# Substitutions in a minibinder for a GYD domain-containing protein

The target is a GYD domain-containing protein from Chloroflexota, or possibly one domain of it.

Target sequence: MLFHVTATHDHETCPGREGGPDSEAVINYQKWLEGNDEVKVLGVWGYNVSHTLFSVIEADDMQAITNLLRPQMHTGNVEVLPVMDSIEIRKKGGNWGK

Starting binder sequence: SNMKVTLLVRFKIDDTTYAIAIVEDDQGDYIVVMNEDVDEDGDLSIEEQVRRVLARTKLLGIFDTLEEAEEFAVEKGLIDEEDVQ

The two are predicted to dock like this:
């Protein structure tokens, strides 16, 4: 099942304030981008102006989602909502290109 | 999943029933969730629907303590202070 993730943090909670992308804080904070055996991360996009990340993940268990996103949850706001792949639906329905 | 529902509030807008819940995960964190179309005539209880019917359930935030989860839910207007014990 697909989920859309919105994660926000303010300037003071940004992991990057402690150093660049090679710092231990950033390396540990960004581990979730790789996914794990229970949650596939399909993409992650950032809007740095508002300290916002958007992601699409694939999972079938709420505990698994929570385990992946726990570091993000403690540094800001996280919203996860179930979504459908509208492109895939249109293709499987035979309407792609009409 | 074996998550425990620690708070459950339902409300109705038009013909749709919503459920706001606070769910304790296996690590002792508290997740604020909303089921956005409760099947009141279904076989599953509202608590079971919040935990198991992921297609209608939105995660709104995750917190270290029940108090923080309750405060978040009140601040966002998801529940009233009267719903908090």

All structures and outcomes described here are predictions from a model, and none has been checked by experiment.

## D25S

D25S is predicted to impair binding relative to the starting design, which is the first baseline. From the binder's second strand, D25 reaches a target helix, hydrogen bonding to Q63 and forming a salt bridge with R70. Serine, shorter and uncharged, only grazes R70. The site probably needs the reach and charge of the carboxylate.

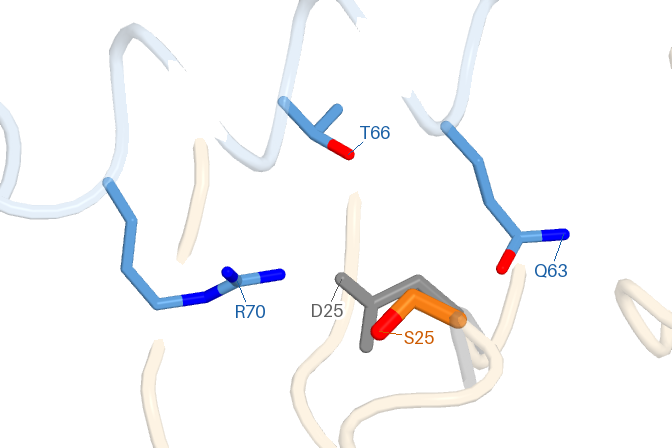
D25S near target Q63, T66 and R70, with the old side chain gray, the new one orange and the target's residues blue. Each close-up shows one of several predicted models, with close polar atoms joined by dashes; the description keeps to bonds found in a majority of the models.

## S1A, M3R and L54A

The mutant carrying S1A, M3R and L54A scores below the baseline. Binder A1 gains contact with target Q63, but R3 largely gives up methionine's packing against M62 and Q63. In a binder loop, L54 lies against target M1, F3, D60, D61 and M62, whereas alanine just brushes F3 and M62. Binder D26 also loses its backbone hydrogen bond to Q63. Reduced hydrophobic packing is a plausible cause, though no single substitution can be blamed.

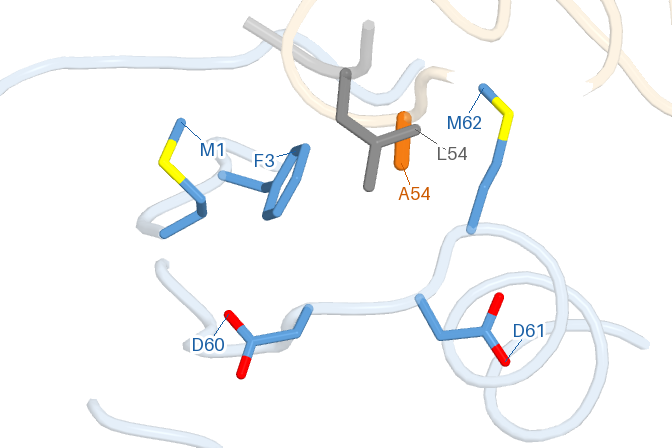
L54A beside target M1, F3, D60, D61 and M62.

## I31L, L54F and K58R

With I31L, L54F and K58R, the design is less likely to bind, by the model. In the binder's third strand, residue 31 trades contact with target T66 for M62. F54 meets the same target residues as leucine, and R58, in the fourth strand, forms a salt bridge with target E79. The contacts alone do not explain the decline.

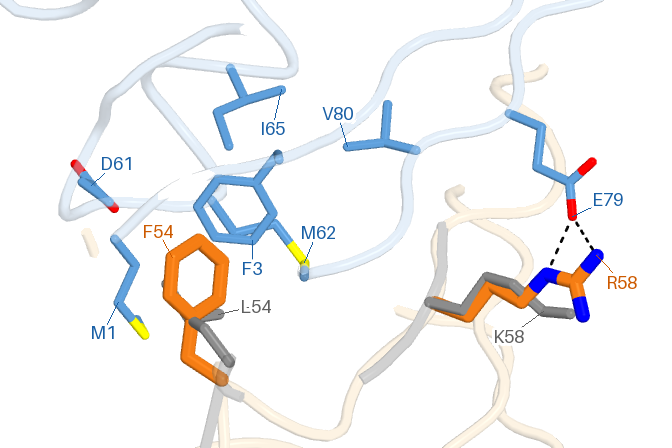
L54F and K58R with target M1, F3, D61, M62, I65, E79 and V80.

## T57I

T57I leaves predicted binding about the same. In the binder's fourth strand, T57 lightly touches target M62 and P82. Isoleucine, also branched but wholly nonpolar, rests more fully on M62. The extra contact brings no evident benefit, and threonine stays.

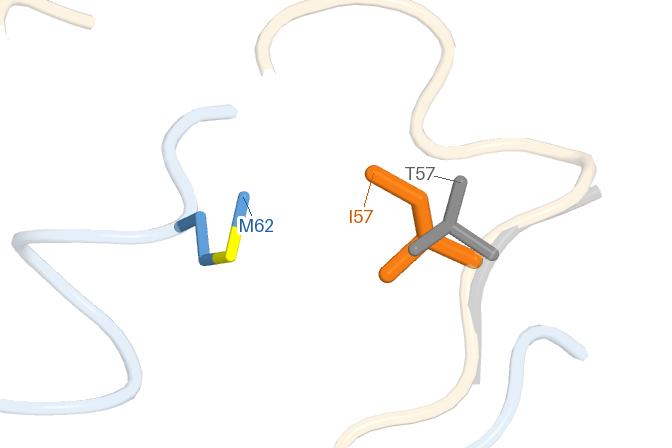
T57I next to target M62.

## K58N

K58N scores far below the baseline. Binder K58 lies across E79 and L81 on the target strand that the binder's fourth strand pairs with. With asparagine, the model cannot place the binder reliably. Lysine's long hydrocarbon stem and positive tip suit a leucine beside a glutamate, and losing both may explain the result.

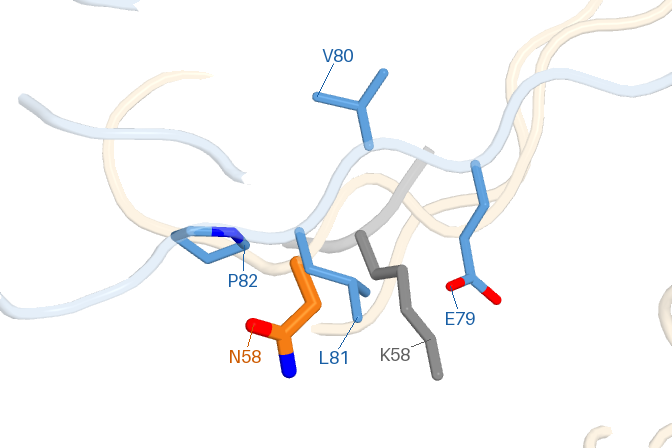
K58N alongside target E79, V80, L81 and P82.

## K58R

On its own, K58R is predicted to improve binding. Arginine keeps the contact with target L81 and turns the contact with E79 into a salt bridge, while binder L60 now also rests against E79. The long guanidinium-tipped side chain seems better able to engage the carboxylate. The earlier decline with I31L and L54F therefore probably came from one or both of those companions. K58R enters the baseline.

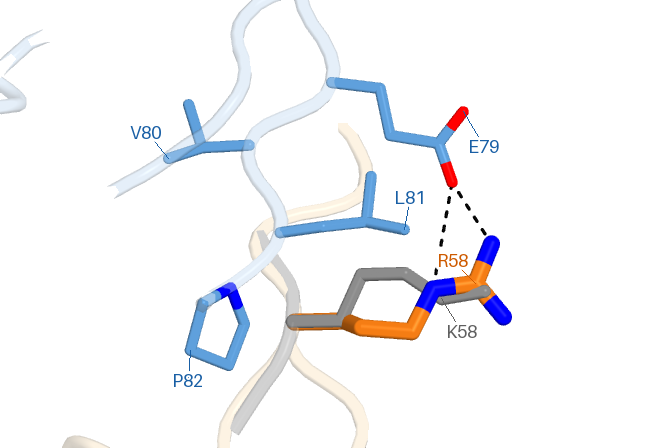
K58R alongside target E79, V80, L81 and P82.

## L54A

The single mutant L54A is less likely to bind than the new baseline, by the model. Leucine spans target M1, F3 and D60 through M62, while alanine makes only glancing contact with M1 and F3. In this pose, a methyl group appears too small to cover that partly hydrophobic patch.

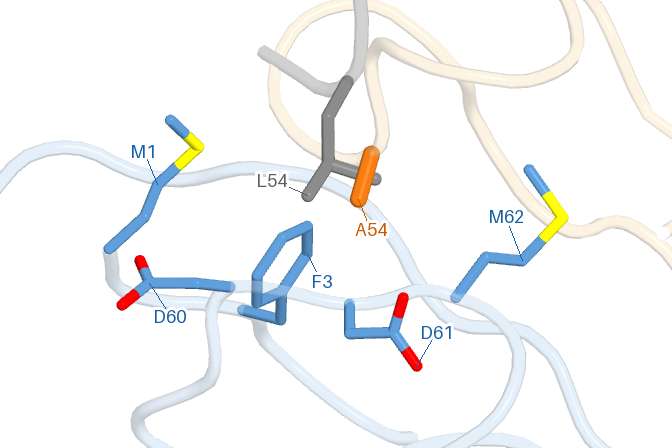
L54A beside target M1, F3, D60, D61 and M62.

## L60Y

L60Y scores below the baseline. Binder L60, in the fourth strand, sits against target E79, but tyrosine only skims V78 and E79. The larger, stiffer side chain may be unable to settle where leucine does with the strands aligned this way.

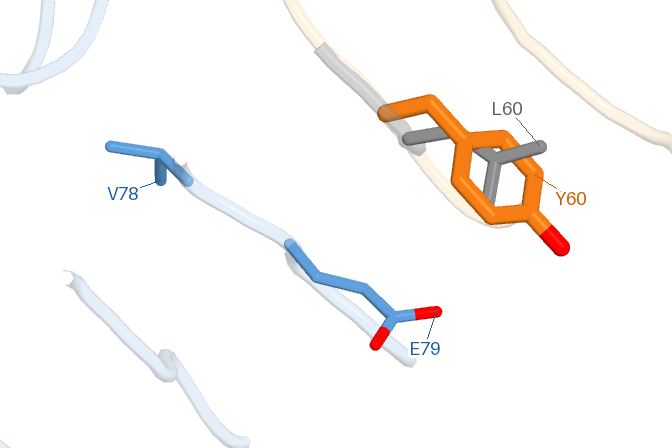
L60Y near target V78 and E79.

## L54W

L54W is predicted to impair binding severely. Tryptophan at this binder position touches all of leucine's target partners and adds A59. Wider contact need not mean a better fit: the rigid indole may crowd the site or bury its acidic residues unfavorably, although the contacts do not establish either.

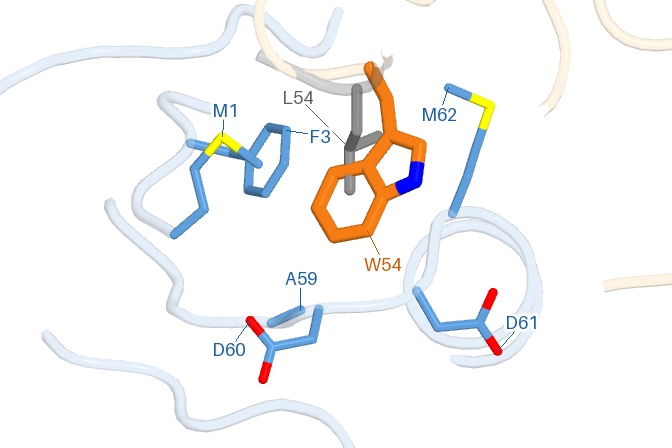
L54W beside target M1, F3, A59, D60, D61 and M62.

## L54Q, L60Y and G61S

Together, L54Q, L60Y and G61S make the design much less likely to bind, by the model. Polar Q54 retains only faint contact with target M1 and F3, and binder A55 comes away from M1. Y60 leaves target E79 for M62 and V80, while S61 grazes V78 much as glycine does. Loosening of the loop may add to the cost already seen for L60Y.

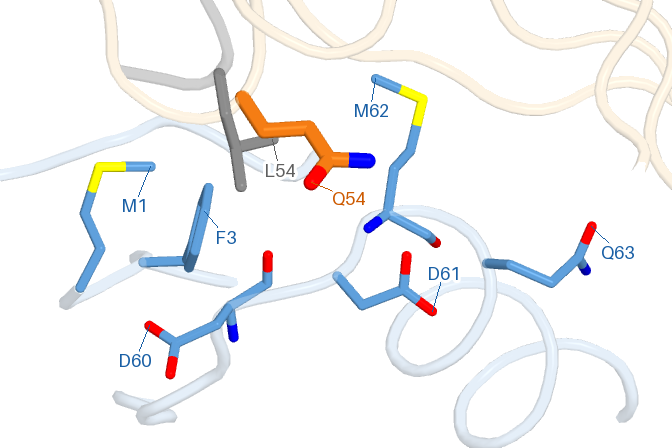
L54Q with target M1, F3, D60, D61, M62 and Q63.

## D29N, L54K and L59A

The combination of D29N, L54K and L59A scores far below the baseline, and no dependable complex emerges. Asparagine removes the charge that binder D29 pairs with target R70, and lysine brings a charge to the patch around target M1 and F3. Binder L59 lies against target V80 and shares a backbone hydrogen bond with it. Alanine could keep that bond but offers little packing. Any of these changes could contribute.

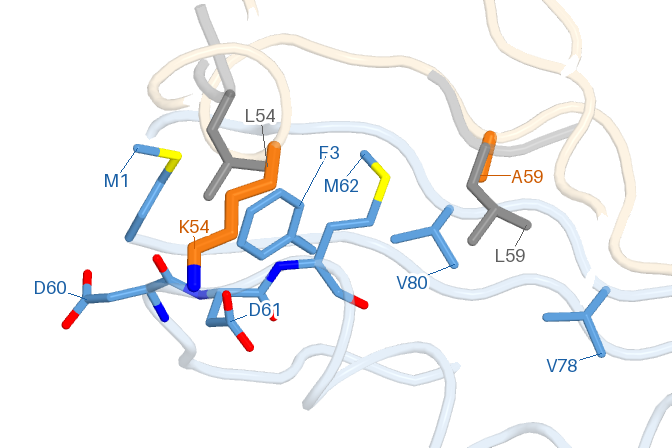
L54K and L59A, laid onto the earlier design's pose, with target M1, F3, D60, D61, M62, V78 and V80.

## R51H, T57F and I62Y

A large loss of binding is predicted for R51H, T57F and I62Y, with no reliable placement on the target. In the baseline, the binder's helical R51 forms a salt bridge with target D60, T57 contacts M62, and I62 lies against T66 and M73. Histidine is shorter and mostly neutral, so it would be a poor partner for D60. The new rings at 57 and 62 may also crowd the target helix, but these effects cannot be separated.

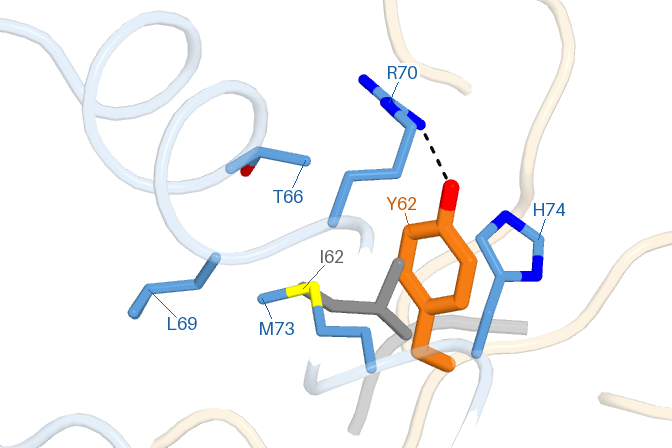
I62Y with target T66, L69, R70, M73 and H74.

## Q27N, D29R and L59D

The Q27N, D29R and L59D mutant is far less likely to bind, by the model, which settles on no convincing arrangement. In the baseline, binder Q27 hydrogen bonds to target R70, and D29 pairs with its charge. The substitutions shorten the first side chain and reverse the charge of the second, inviting repulsion. L59D meanwhile puts a carboxylate where leucine meets target V80. Both the polar and nonpolar parts of the interface are probably disturbed.

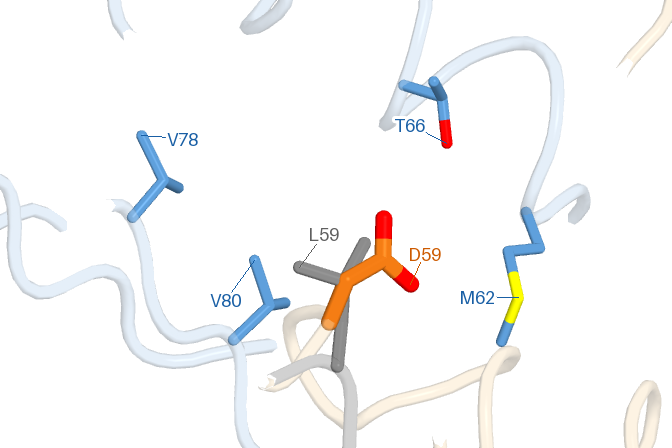
L59D, laid onto the earlier design's pose, with target M62, T66, V78 and V80.

## A21S, G42S and G61S

A21S, G42S and G61S together score below the baseline. Binder positions 21 and 42 have no lasting contact with the target before or after. S61 brushes target N77 as well as V78, and its binder neighbor I62 loses contact with T66. Replacing a glycine may alter the local backbone, but the cause is uncertain.

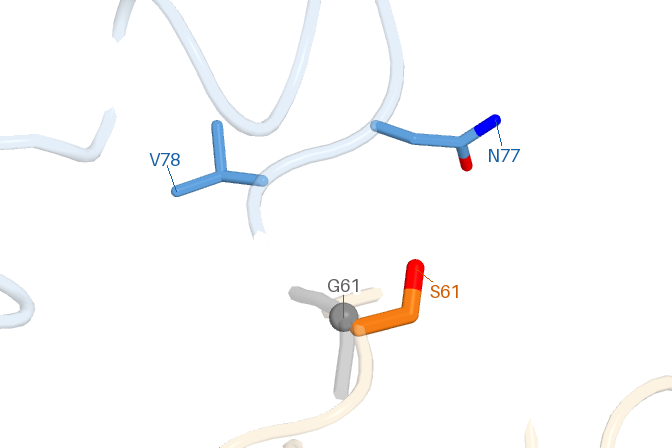
G61S near target N77 and V78.

## V53G, L54A and L60Y

The mutant with V53G, L54A and L60Y is more likely to bind, by the model. The binder shifts on the target. G53 lightly touches target M1, F3, M62 and P82, where valine had no stable contact. A54 leaves leucine's patch to graze P82, and Y60 moves from E79 to the fringe of G76 and N77.

The strand pairing slides by two residues: binder T57 now shares a backbone hydrogen bond with target V80, and L59 with V78. The L59 side chain nestles among M62, T66, M73 and V78. Binder R51 gains a backbone hydrogen bond with target M62, R56 meets E79, and I31 reaches M73. In exchange, binder D25 lets go of Q63 and A55 of M1.

L54A and L60Y each impair predicted binding alone, so their effects depend on context. Glycine's flexibility may permit the rearrangement, but V53G is not tested separately. All three substitutions join the baseline.

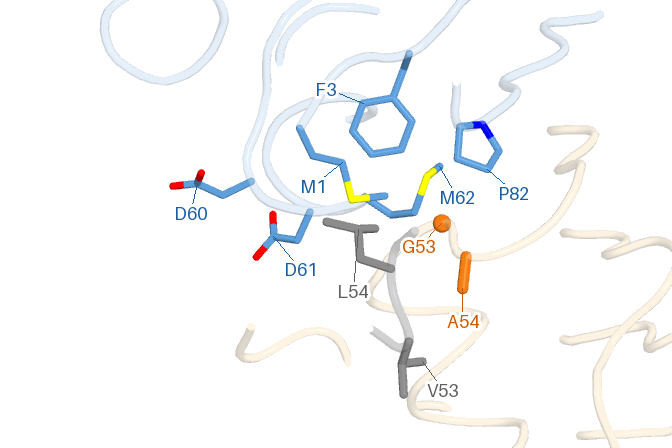
L54A and V53G with target M1, F3, D60, D61, M62 and P82.

## D26H, A55W and L59E

D26H, A55W and L59E are predicted to impair binding greatly. H26 retains a backbone hydrogen bond and packing with target Q63, but loses aspartate's other hydrogen bonds to Q63 and N67. The binder slides again. W55 takes over the backbone pairing with target V80 and lies against M62 and M73, where alanine only grazed V80 and P82. Binder T57 moves on to V78, and R51 loses its bond to M62.

E59 leaves leucine's hydrophobic site, making a backbone hydrogen bond to target N77 and approaching the like charge of target D10. A carboxylate's poor fit to that site may drive the shift, though the mutant does not isolate it.

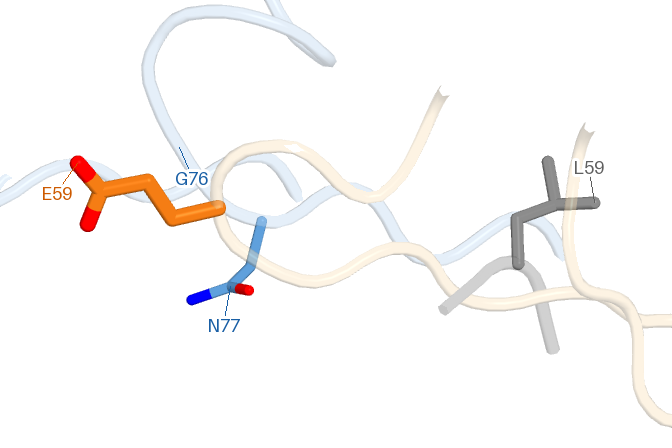
L59E, with the old binder laid onto the new pose, near target G76 and N77.

## A21S

A21S alone scores above the baseline. Neither alanine nor serine at this position in the binder's second strand makes sustained contact with the target. Elsewhere, binder D26 loses its backbone hydrogen bond to Q63, and I62 its contact with R70. These losses do not explain the gain, which may be indirect. A21S is kept.

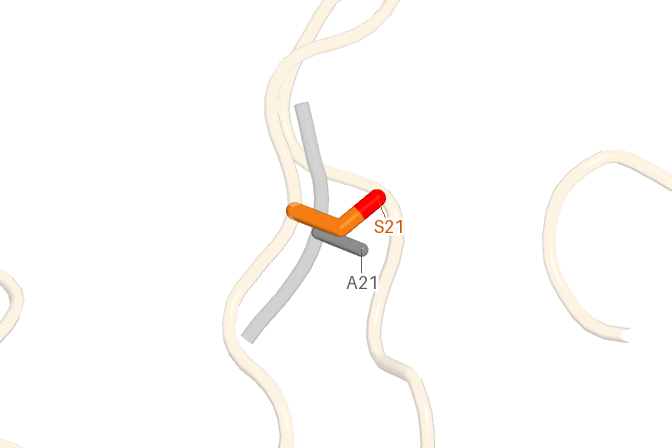
A21S, with no target residue close enough to be drawn.

## The final design

The best design overall carries A21S, V53G, L54A, K58R and L60Y. By the model, it is far more likely to bind than the starting design, and its interface is predicted with confidence.

Final binder sequence: SNMKVTLLVRFKIDDTTYAISIVEDDQGDYIVVMNEDVDEDGDLSIEEQVRRGAARTRLYGIFDTLEEAEEFAVEKGLIDEEDVQ

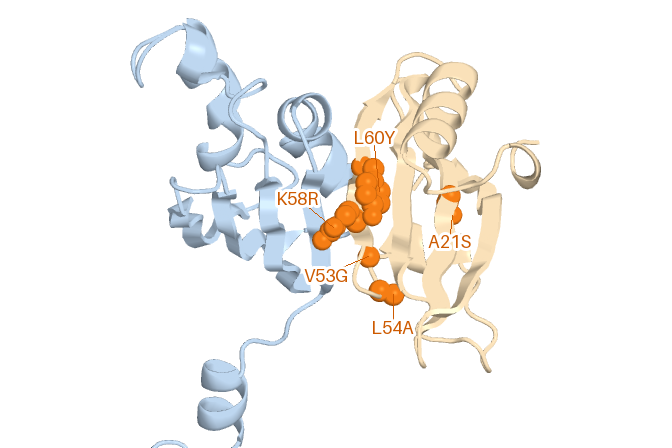
The final complex, with the target pale blue, the binder pale orange and the side chains that differ from the start as orange spheres.

## What the target wants from a binder

The predictions favor a binder strand that pairs with the target's backbone, here through T57 to V80 and L59 to V78, with a further backbone bond from R51 to M62. Long, positive side chains suit target E79: binder R56 and R58 both form salt bridges with it, and R56 also covers L81.

Beside that strand, the model favors moderately sized hydrophobic residues. Binder L59 meets target M62, M73 and V78, while M3, I31 and I62 cover the helix between M62 and H74. On the helix's polar side, acidic binder residues suit best, with D25 and D29 pairing with R70 and D26 hydrogen bonding to N67.

The predictions argue against removing the acids facing R70 or shortening residue 58 to asparagine. They also disfavor an acid or alanine at 59, though that evidence comes only from combined substitutions. Position 54 depends on the pose: leucine fares best in the original arrangement, where tryptophan is heavily penalized, while alanine serves in the shifted one alongside G53 and Y60.